# Tuning an antibody against ThiS, one variant at a time

The target is ThiS from Gammaproteobacteria, a small sulfur carrier in thiamine biosynthesis. The antibody's site combines a largely hydrophobic patch of strands and loops, a polar rim and the protein's C-terminal tail.

Target sequence: MKLWFNGEVIEMVDAVSLEQLITYYQLVPHTIAVALNQQIIPRSVWSQQPLNDGDHIDVFQAIAGG

Starting antibody Fv: VH: QVQLVQSGAEVKKPGSSVKVSCKASGGSISDYVISWVRQAPGQGLEWMGWIVDRSGRTNYAQKFQGRVIITADESSNTAYMELNSLKSEDTAVYYCAKLGFLIDPEDPGSIYPILDIWGQGTMVTVSS VL: DIVLTQTPLSLPVSLGDQASISCRSSQSLVDEDGDNNLHWYLQKPGQSPKLLIYKASSRFSGVPDRFSGSGSGTDFTLKISRVEAEDLGVYFCSQGGYRLQATFGAGTKLELK

The two are predicted to dock like this:
Amino acid sequence: MKLWFNGEVIEMVDAVSLEQLITYYQLVPHTIAVALNQQIIPRSVWSQQPLNDGDHIDVFQAIAGG
Amino acid sequence: QVQLVQSGAEVKKPGSSVKVSCKASGGSISDYVISWVRQAPGQGLEWMGWIVDRSGRTNYAQKFQGRVIITADESSNTAYMELNSLKSEDTAVYYCAKLGFLIDPEDPGSIYPILDIWGQGTMVTVSS
Amino acid sequence: DIVLTQTPLSLPVSLGDQASISCRSSQSLVDEDGDNNLHWYLQKPGQSPKLLIYKASSRFSGVPDRFSGSGSGTDFTLKISRVEAEDLGVYFCSQGGYRLQATFGAGTKLELK
Repeated sequence: MKLWFNGEVIEMVDAVSLEQLITYYQLVPHTIAVALNQQIIPRSVWSQQPLNDGDHIDVFQAIAGG
Repeated sequence: QVQLVQSGAEVKKPGSSVKVSCKASGGSISDYVISWVRQAPGQGLEWMGWIVDRSGRTNYAQKFQGRVIITADESSNTAYMELNSLKSEDTAVYYCAKLGFLIDPEDPGSIYPILDIWGQGTMVTVSS
Repeated sequence: DIVLTQTPLSLPVSLGDQASISCRSSQSLVDEDGDNNLHWYLQKPGQSPKLLIYKASSRFSGVPDRFSGSGSGTDFTLKISRVEAEDLGVYFCSQGGYRLQATFGAGTKLELK
């Protein structure tokens, strides 16, 4: 499948969840926020969130609230 | 520390356009979502739209759809908001603001988008 | 589509007073995790807004503990236990949606009597 990851096209061999994509790129979960098609996906949902061909994933650095 | 510095005040005639700039320092604008919010004199804050600078993707408030164009230039580290077909009711201070994605240390499973760093504001006056 | 209604619009106080500001939403602001997506900003005179409270009750970094937020669903309150001169300005409630959009209340001006 083809995805847009941070504005660049990537290809994945198999169907993947959002969590699998995050793990594949070795991202540190507690340091980031992830938007799927311009919607923030809570960390608790990442393992249950399937990715589809043409999806747009954007990763942003998180900040501490206090 | 990230800072956003906006262009200076403008006086415009009805029917014209304005383009306000928002230059980032202390970080790369390509890492940000930049929102634009305006405040008419004596009024509250009104969200206009945002841009994901990295991709150029935008989202506009319905009220401004067709009149607002938000862009970014990575080479100058600057975002822009252009508002067309100006009317006297468009007189306002226009702010750019960086979206921050908060994680609460006591509840790290949730992310809270907020407007984190704001520019100083740009007064746009529309008069004949 | 979400409307935030703040009351009062003007709140005259003396230094040391307790202050209480209300924000009511036209729709529930509870997200799928049970958190309230309601935030409070302070705009001091001549400055841009700054975040005070996020998710209804959590203080942002550096915000004094005299500020407290409460409420759930559609009714929210910001309290200041002892008003100081640096607390004067306009307080806005705001909601952030899943699509990174923001909606603001009309503001409450906290000013000296």

Every structure and every effect on binding here comes from computer prediction, not measurement. Residues are numbered sequentially along each chain, not by an antibody scheme.

At the start, heavy-chain CDR-H3 lies across target A33, I40 and F60 and follows the tail through I63 and G65. CDR-H1 and CDR-H2 also meet target F60, with CDR-H2 reaching N6, Q38 and H56. The light chain contacts target Q39, I40, S44 and G65. Each variant is built on the running best and compared with it.

## 1. Heavy-chain L102I

Heavy-chain L102I is predicted to leave binding about the same. Both isomers rest against target I63 from CDR-H3, suggesting that either branching pattern suits this hydrophobic contact. Elsewhere, a hydrogen bond to target H56 appears and one to G65 disappears. The starting design remains the running best.

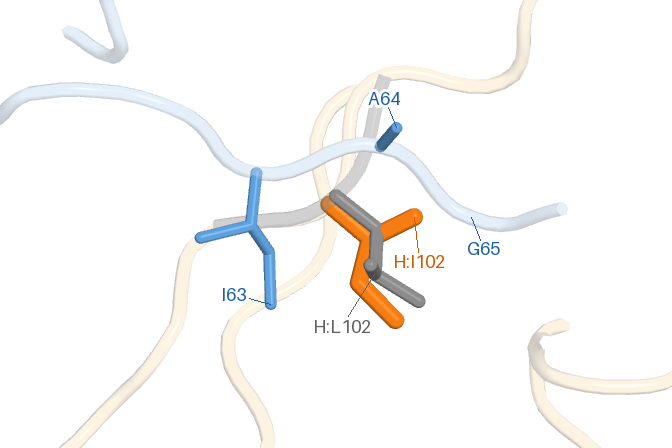
Heavy-chain L102I, with the old side chain in gray, the new one in orange and target I63, A64 and G65 in blue. In every panel, a dashed line is a polar contact in that particular model; some don't hold up in repeat predictions, and the text doesn't count them.

## 2. Heavy-chain G100Y

Heavy-chain G100Y is predicted to weaken binding sharply and is dropped. The CDR-H3 glycine only grazes target I63, and with tyrosine the complex cannot be modelled reliably. There may be no room for a ring, or the loop may need glycine's backbone freedom.

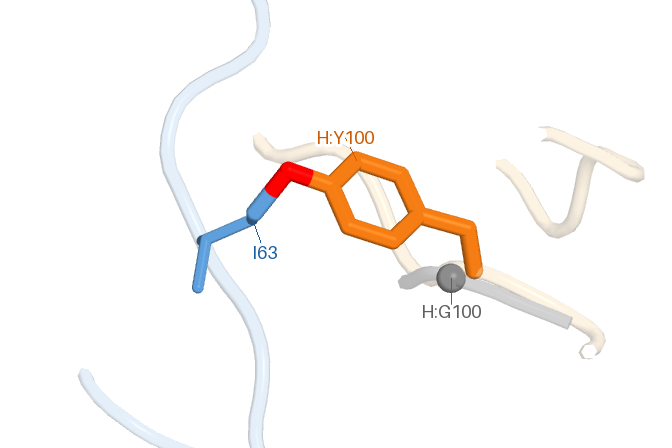
Heavy-chain G100Y beside target I63.

## 3. Heavy-chain Y32F and V33I, light-chain G96I

Together, heavy-chain Y32F and V33I and light-chain G96I are predicted to strengthen binding. In CDR-H1, I33 keeps valine's contact with target F60, while F32 brushes that ring where tyrosine had no steady contact. Light-chain position 96, in CDR-L3, makes no lasting target contact before or after.

Nearby, heavy-chain R57 and T58 engage target Q38, while heavy-chain V52 and R54 lose contacts with target F60 and V59, respectively. A more hydrophobic setting for target F60 may help, but no mutation can be credited alone. All three enter the running best.

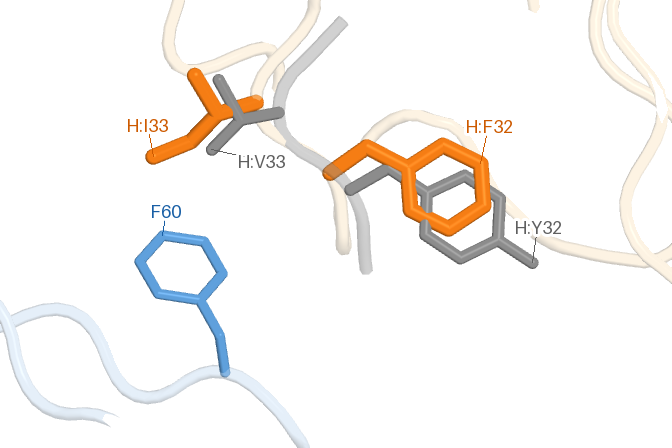
Heavy-chain V33I and Y32F around target F60.

## 4. Heavy-chain G109L and D116N

Pairing heavy-chain G109L with D116N is predicted to weaken binding, so neither is kept. In CDR-H3, leucine leans on target R43, which glycine hardly reached, and asparagine retains aspartate's contact with target I63. Heavy-chain T58 loses its backbone hydrogen bond to target Q38. The cost could lie in reduced loop flexibility or the missing charge, which this variant cannot separate.

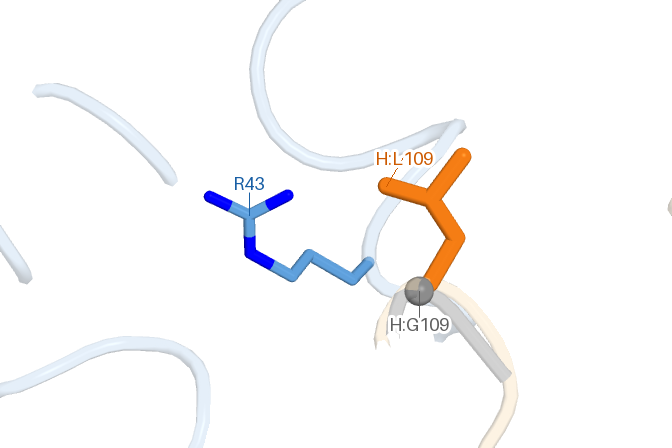
Heavy-chain G109L next to target R43.

## 5. Heavy-chain P113M

Heavy-chain P113M is predicted to strengthen binding and joins the running best. The CDR-H3 proline has no steady target contact, whereas methionine reaches target I40. Its long, flexible, nonpolar side chain plausibly covers more of the hydrophobic patch. The gain comes even though heavy-chain T58 again loses its hydrogen bond to target Q38.

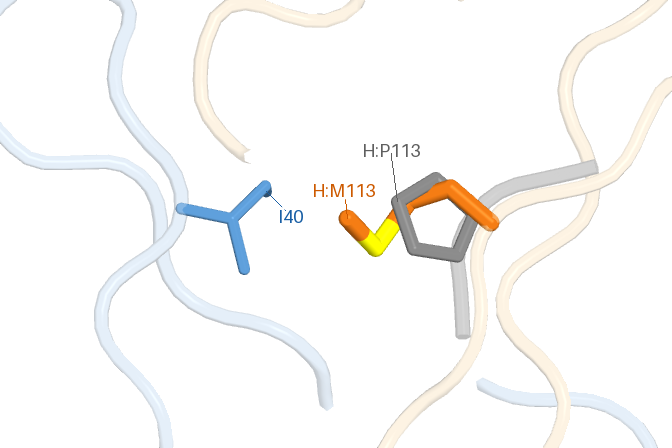
Heavy-chain P113M with target I40.

## 6. Heavy-chain R57S and F101K, light-chain Y54K

The combination of heavy-chain R57S and F101K with light-chain Y54K is predicted to weaken binding greatly. Beforehand, heavy-chain R57 in CDR-H2 hydrogen-bonds to target H56, heavy-chain F101 in CDR-H3 nestles against target A33, I40 and F60, and light-chain framework Y54 touches target G65. Afterwards, no dependable arrangement emerges. Burying lysine's charge in the hydrophobic patch is a likely problem, though any of the mutations could contribute. All are discarded.

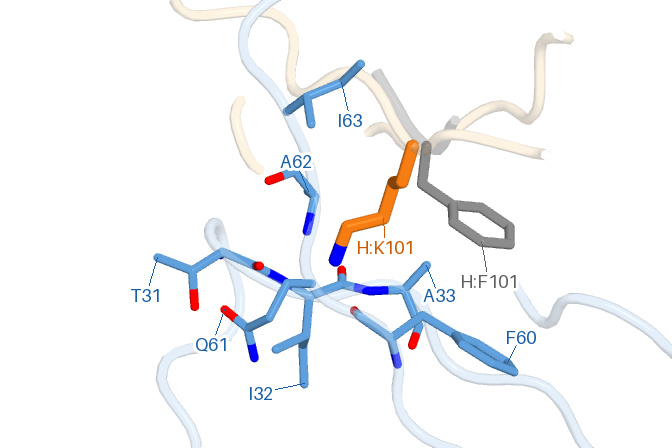
Heavy-chain F101K, laid onto the earlier design's pose, among target residues including A33, F60 and I63.

## 7. Light-chain Y98G

Weaker binding is predicted for light-chain Y98G, and tyrosine stays. This CDR-L3 residue both packs against target I40 and shares a backbone hydrogen bond with it. Glycine preserves the bond but gives up the packing, which suggests that the side chain adds something of its own.

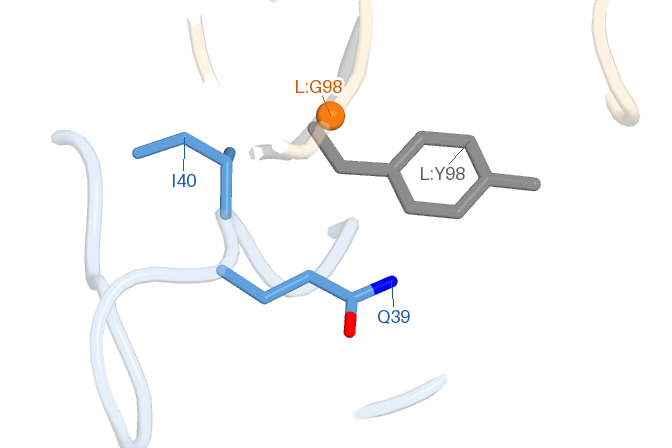
Light-chain Y98G alongside target Q39 and I40.

## 8. Heavy-chain F101L

Heavy-chain F101L is predicted to weaken binding severely and is set aside. Phenylalanine spans target A33, I40 and F60 while its backbone hydrogen-bonds to target I63. The leucine variant cannot be placed with confidence. Hydrophobicity alone seems insufficient here, perhaps because a smaller, branched side chain cannot match a broad, flat ring.

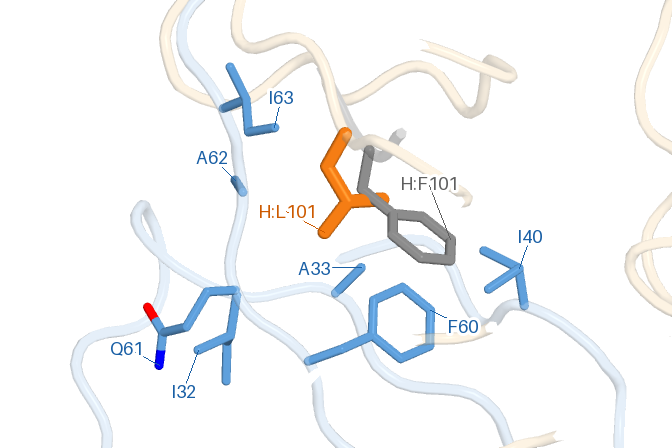
Heavy-chain F101L amid target residues including A33, I40 and F60.

## 9. Heavy-chain I111W, light-chain Y54R

With heavy-chain I111W and light-chain Y54R, predicted binding hardly changes. In CDR-H3, tryptophan keeps isoleucine's contact with target A33, adds I32 and A62, and hydrogen-bonds to the I32 backbone. Arginine trades tyrosine's contact with target G65 for packing and a hydrogen bond at G66.

Other CDR-H3 contacts with the tail appear, but heavy-chain I103, M113 and D116 let go of target H30, I40 and I63, respectively. The gains and losses may cancel. The running best is unchanged.

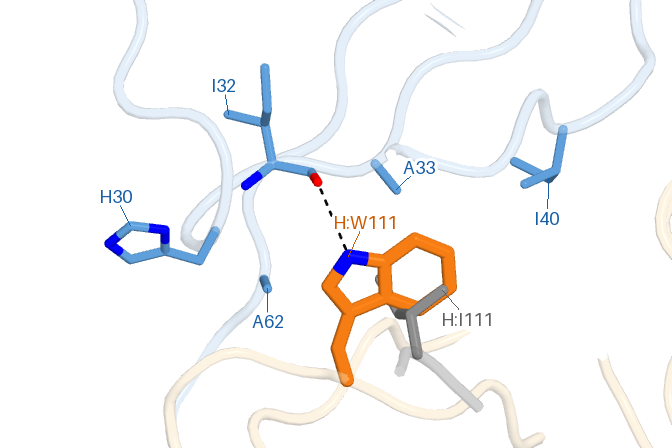
Heavy-chain I111W, with the old binder laid onto the new pose, near target H30, I32, A33, I40 and A62.

## 10. Light-chain Y54F and Y98N

Light-chain Y54F and Y98N are jointly predicted to weaken binding and are not retained. Phenylalanine still meets target G65, as tyrosine did. Asparagine keeps the backbone hydrogen bond to target I40 but loses the packing. The resemblance to Y98G makes position 98 the likelier cause, although Y54F is not tested separately.

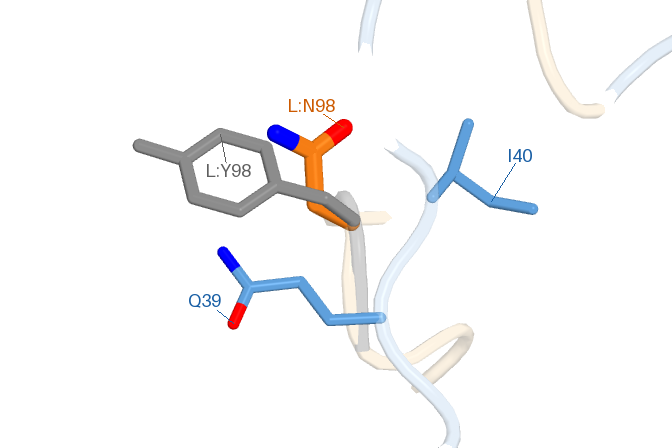
Light-chain Y98N beside target Q39 and I40.

## 11. Heavy-chain P108L, light-chain E32Q

Heavy-chain P108L with light-chain E32Q leaves predicted binding roughly level. The CDR-H3 proline skims target H30 and R43, while leucine settles against H30. In CDR-L1, glutamate skims target P42 and V45, while glutamine settles against P42. Firmer contact at these rim positions apparently adds little, and neither mutation is carried forward.

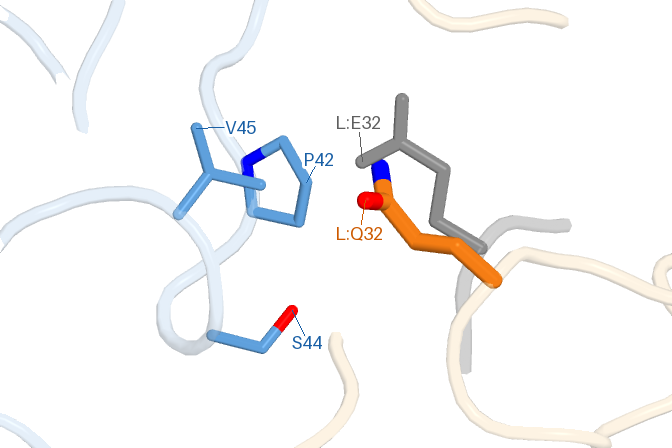
Light-chain E32Q near target P42, S44 and V45.

## 12. Heavy-chain G109L

On its own, heavy-chain G109L is predicted to make little difference to binding, so glycine remains. Leucine again rests on target R43, replacing faint contacts with R43 and S44. This points to heavy-chain D116N, or the pairing, as the trouble in variant 4, although the running best has since acquired P113M.

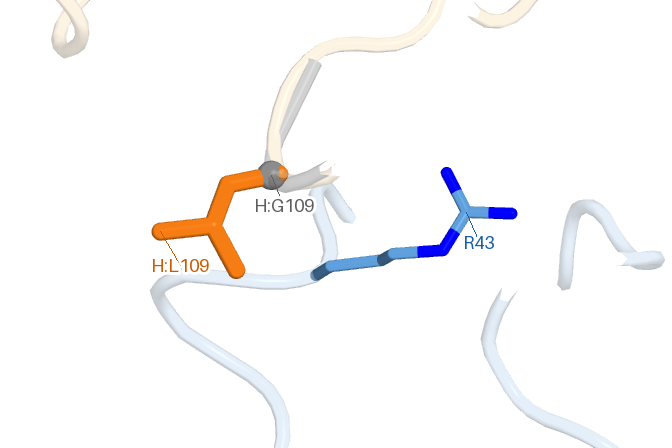
Heavy-chain G109L with target R43.

## 13. Heavy-chain F101P

Heavy-chain F101P is predicted to weaken binding drastically and is rejected. Proline retains contact with target A33 and F60, keeps a backbone hydrogen bond with I63 and adds Q61 and A62, but it no longer reaches I40. Light-chain Y98 also stops packing against target I40, and heavy-chain I103 leaves target H30. The compact ring probably underfills the patch and may distort the loop.

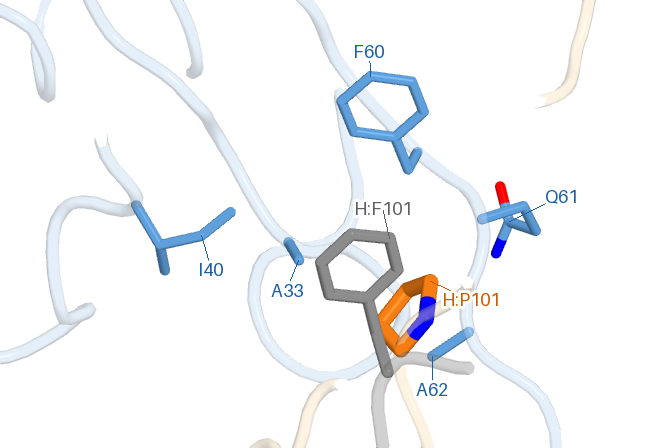
Heavy-chain F101P among target A33, I40, F60, Q61 and A62.

## 14. Light-chain R99Q

Predicted binding holds about steady with light-chain R99Q. Arginine and glutamine both lie against target Q39 from CDR-L3, so this contact seems not to need a positive charge. The running best keeps arginine.

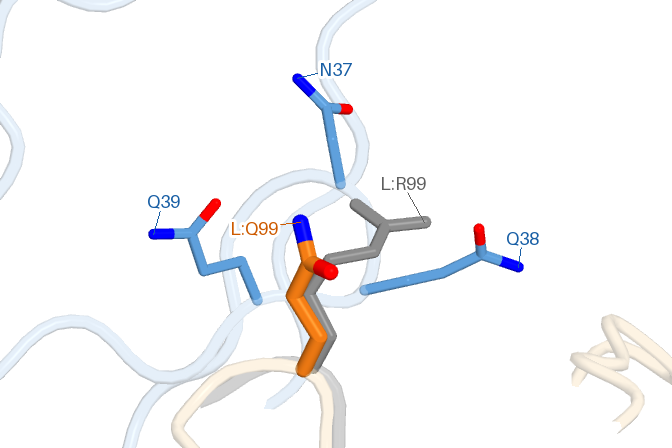
Light-chain R99Q by target N37, Q38 and Q39.

## 15. Heavy-chain F101M

Much weaker binding is predicted for heavy-chain F101M. Where phenylalanine bridges target A33, I40 and F60, methionine yields no trustworthy model of the complex. It is nonpolar and fairly large, but presumably lacks the rigid, flat surface this spot favors. Phenylalanine stays.

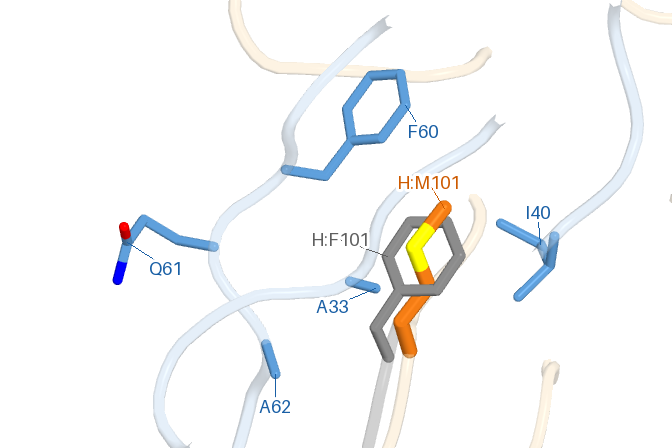
Heavy-chain F101M facing target A33, I40, F60, Q61 and A62.

## 16. Heavy-chain F101Y, light-chain R99S

Heavy-chain F101Y plus light-chain R99S is predicted to weaken binding greatly, and both are dropped. The original residues contact the hydrophobic patch and target Q39, respectively, but the variant's placement is too uncertain to show new contacts. Tyrosine may force a polar hydroxyl into a snug, nonpolar space. The tolerance of R99Q supports that reading without clearing the shorter serine.

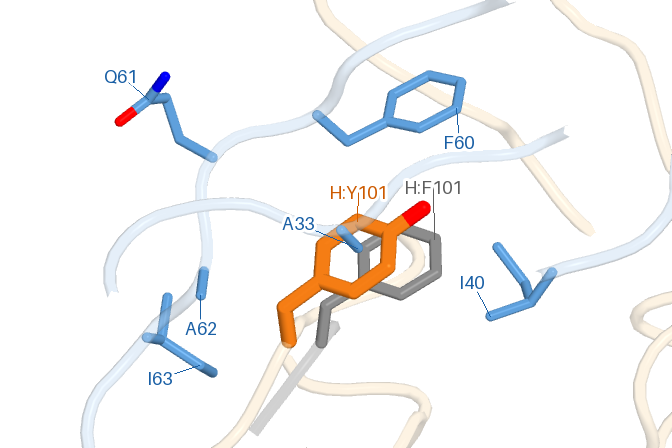
Heavy-chain F101Y, laid onto the earlier design's pose, with target residues including A33, I40 and F60.

## 17. Heavy-chain V52I

Heavy-chain V52I is predicted to strengthen binding, giving a new running best. The CDR-H2 valine only brushes target F60, while isoleucine packs against target Q38. Its extra carbon plausibly fills a small gap, since even polar glutamine offers methylene groups for packing. Light-chain D33 loses its hydrogen bond to target S44, without erasing the gain.

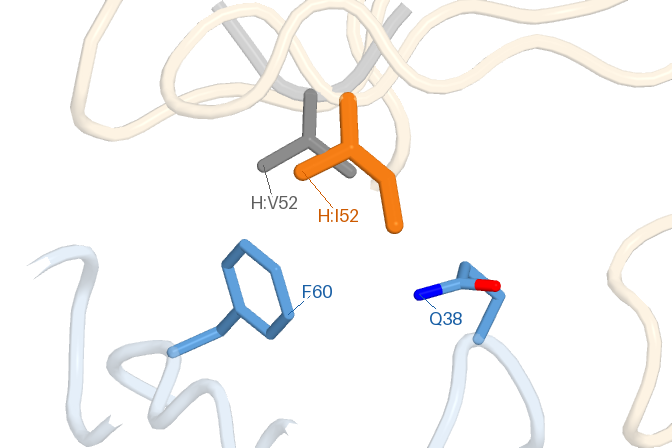
Heavy-chain V52I near target Q38 and F60.

## 18. Heavy-chain I111V and Y112T

Stronger binding is predicted for heavy-chain I111V with Y112T, and both are kept. Isoleucine touches target A33, whereas valine meets I40 and P42. Neither residue at position 112 has a steady target contact.

Heavy-chain I103 gains target I32 but loses its backbone hydrogen bond with I63, and heavy-chain P105 reaches target H30. The smaller side chains may let CDR-H3 settle differently, though their separate contributions are unknown.

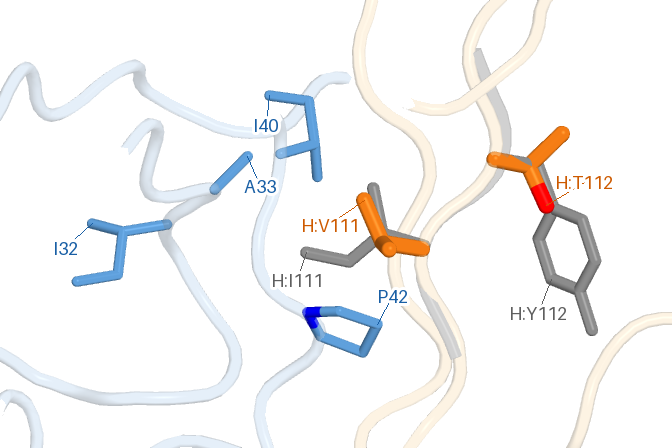
Heavy-chain I111V and Y112T with target I32, A33, I40 and P42.

## The resulting design

Variant 18 is the overall best, with a confidently modelled interface and much stronger predicted binding than the start. It carries heavy-chain Y32F, V33I, V52I, I111V, Y112T and P113M, plus light-chain G96I.

Final sequence: VH: QVQLVQSGAEVKKPGSSVKVSCKASGGSISDFIISWVRQAPGQGLEWMGWIIDRSGRTNYAQKFQGRVIITADESSNTAYMELNSLKSEDTAVYYCAKLGFLIDPEDPGSVTMILDIWGQGTMVTVSS VL: DIVLTQTPLSLPVSLGDQASISCRSSQSLVDEDGDNNLHWYLQKPGQSPKLLIYKASSRFSGVPDRFSGSGSGTDFTLKISRVEAEDLGVYFCSQIGYRLQATFGAGTKLELK

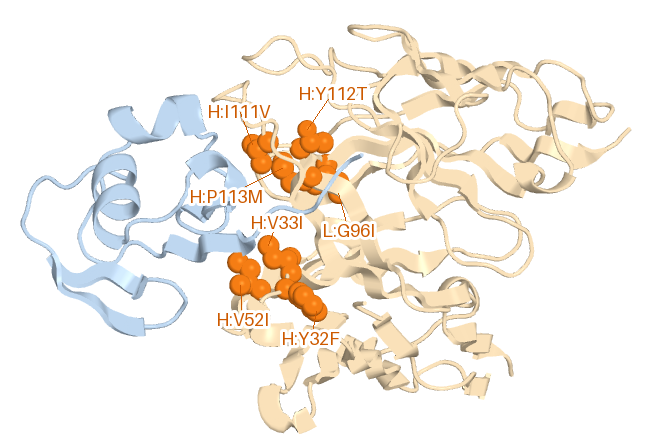
The final complex, with ThiS in pale blue, the antibody in pale orange and side chains that differ from the start as orange spheres.

## What ThiS wants from a binder

Above all, the predictions favor phenylalanine at heavy-chain 101, covering target A33, I40 and F60 while its backbone pairs with I63. Around it they favor well-fitted nonpolar packing. Heavy-chain M113 and light-chain Y98 meet target I40, and heavy-chain I52 sits between target Q38 and F60 in the final model. Each has support from a single mutation. Heavy-chain I33 and V111 fit the same pattern, but arrive only alongside other changes.

The target's tail is held by heavy-chain L102, I103 and D116 and light-chain Y54, F60 and S61, mostly through packing. At the polar rim, heavy-chain R54 and R57 hydrogen-bond to target N6 and H56, though their individual value is untested. Heavy-chain 102, 108 and 109 and light-chain 32 accept the replacements tried, as light-chain 99 accepts glutamine, without predicted benefit.

The predictions argue against replacing heavy-chain F101, even with another hydrophobic residue, putting a bulky ring at heavy-chain G100 or shrinking light-chain Y98. More tentatively, they favor keeping the charge of heavy-chain D116. Extra contacts alone do not ensure stronger predicted binding, and the most promising approach is to preserve the central phenylalanine and refine the fit around it.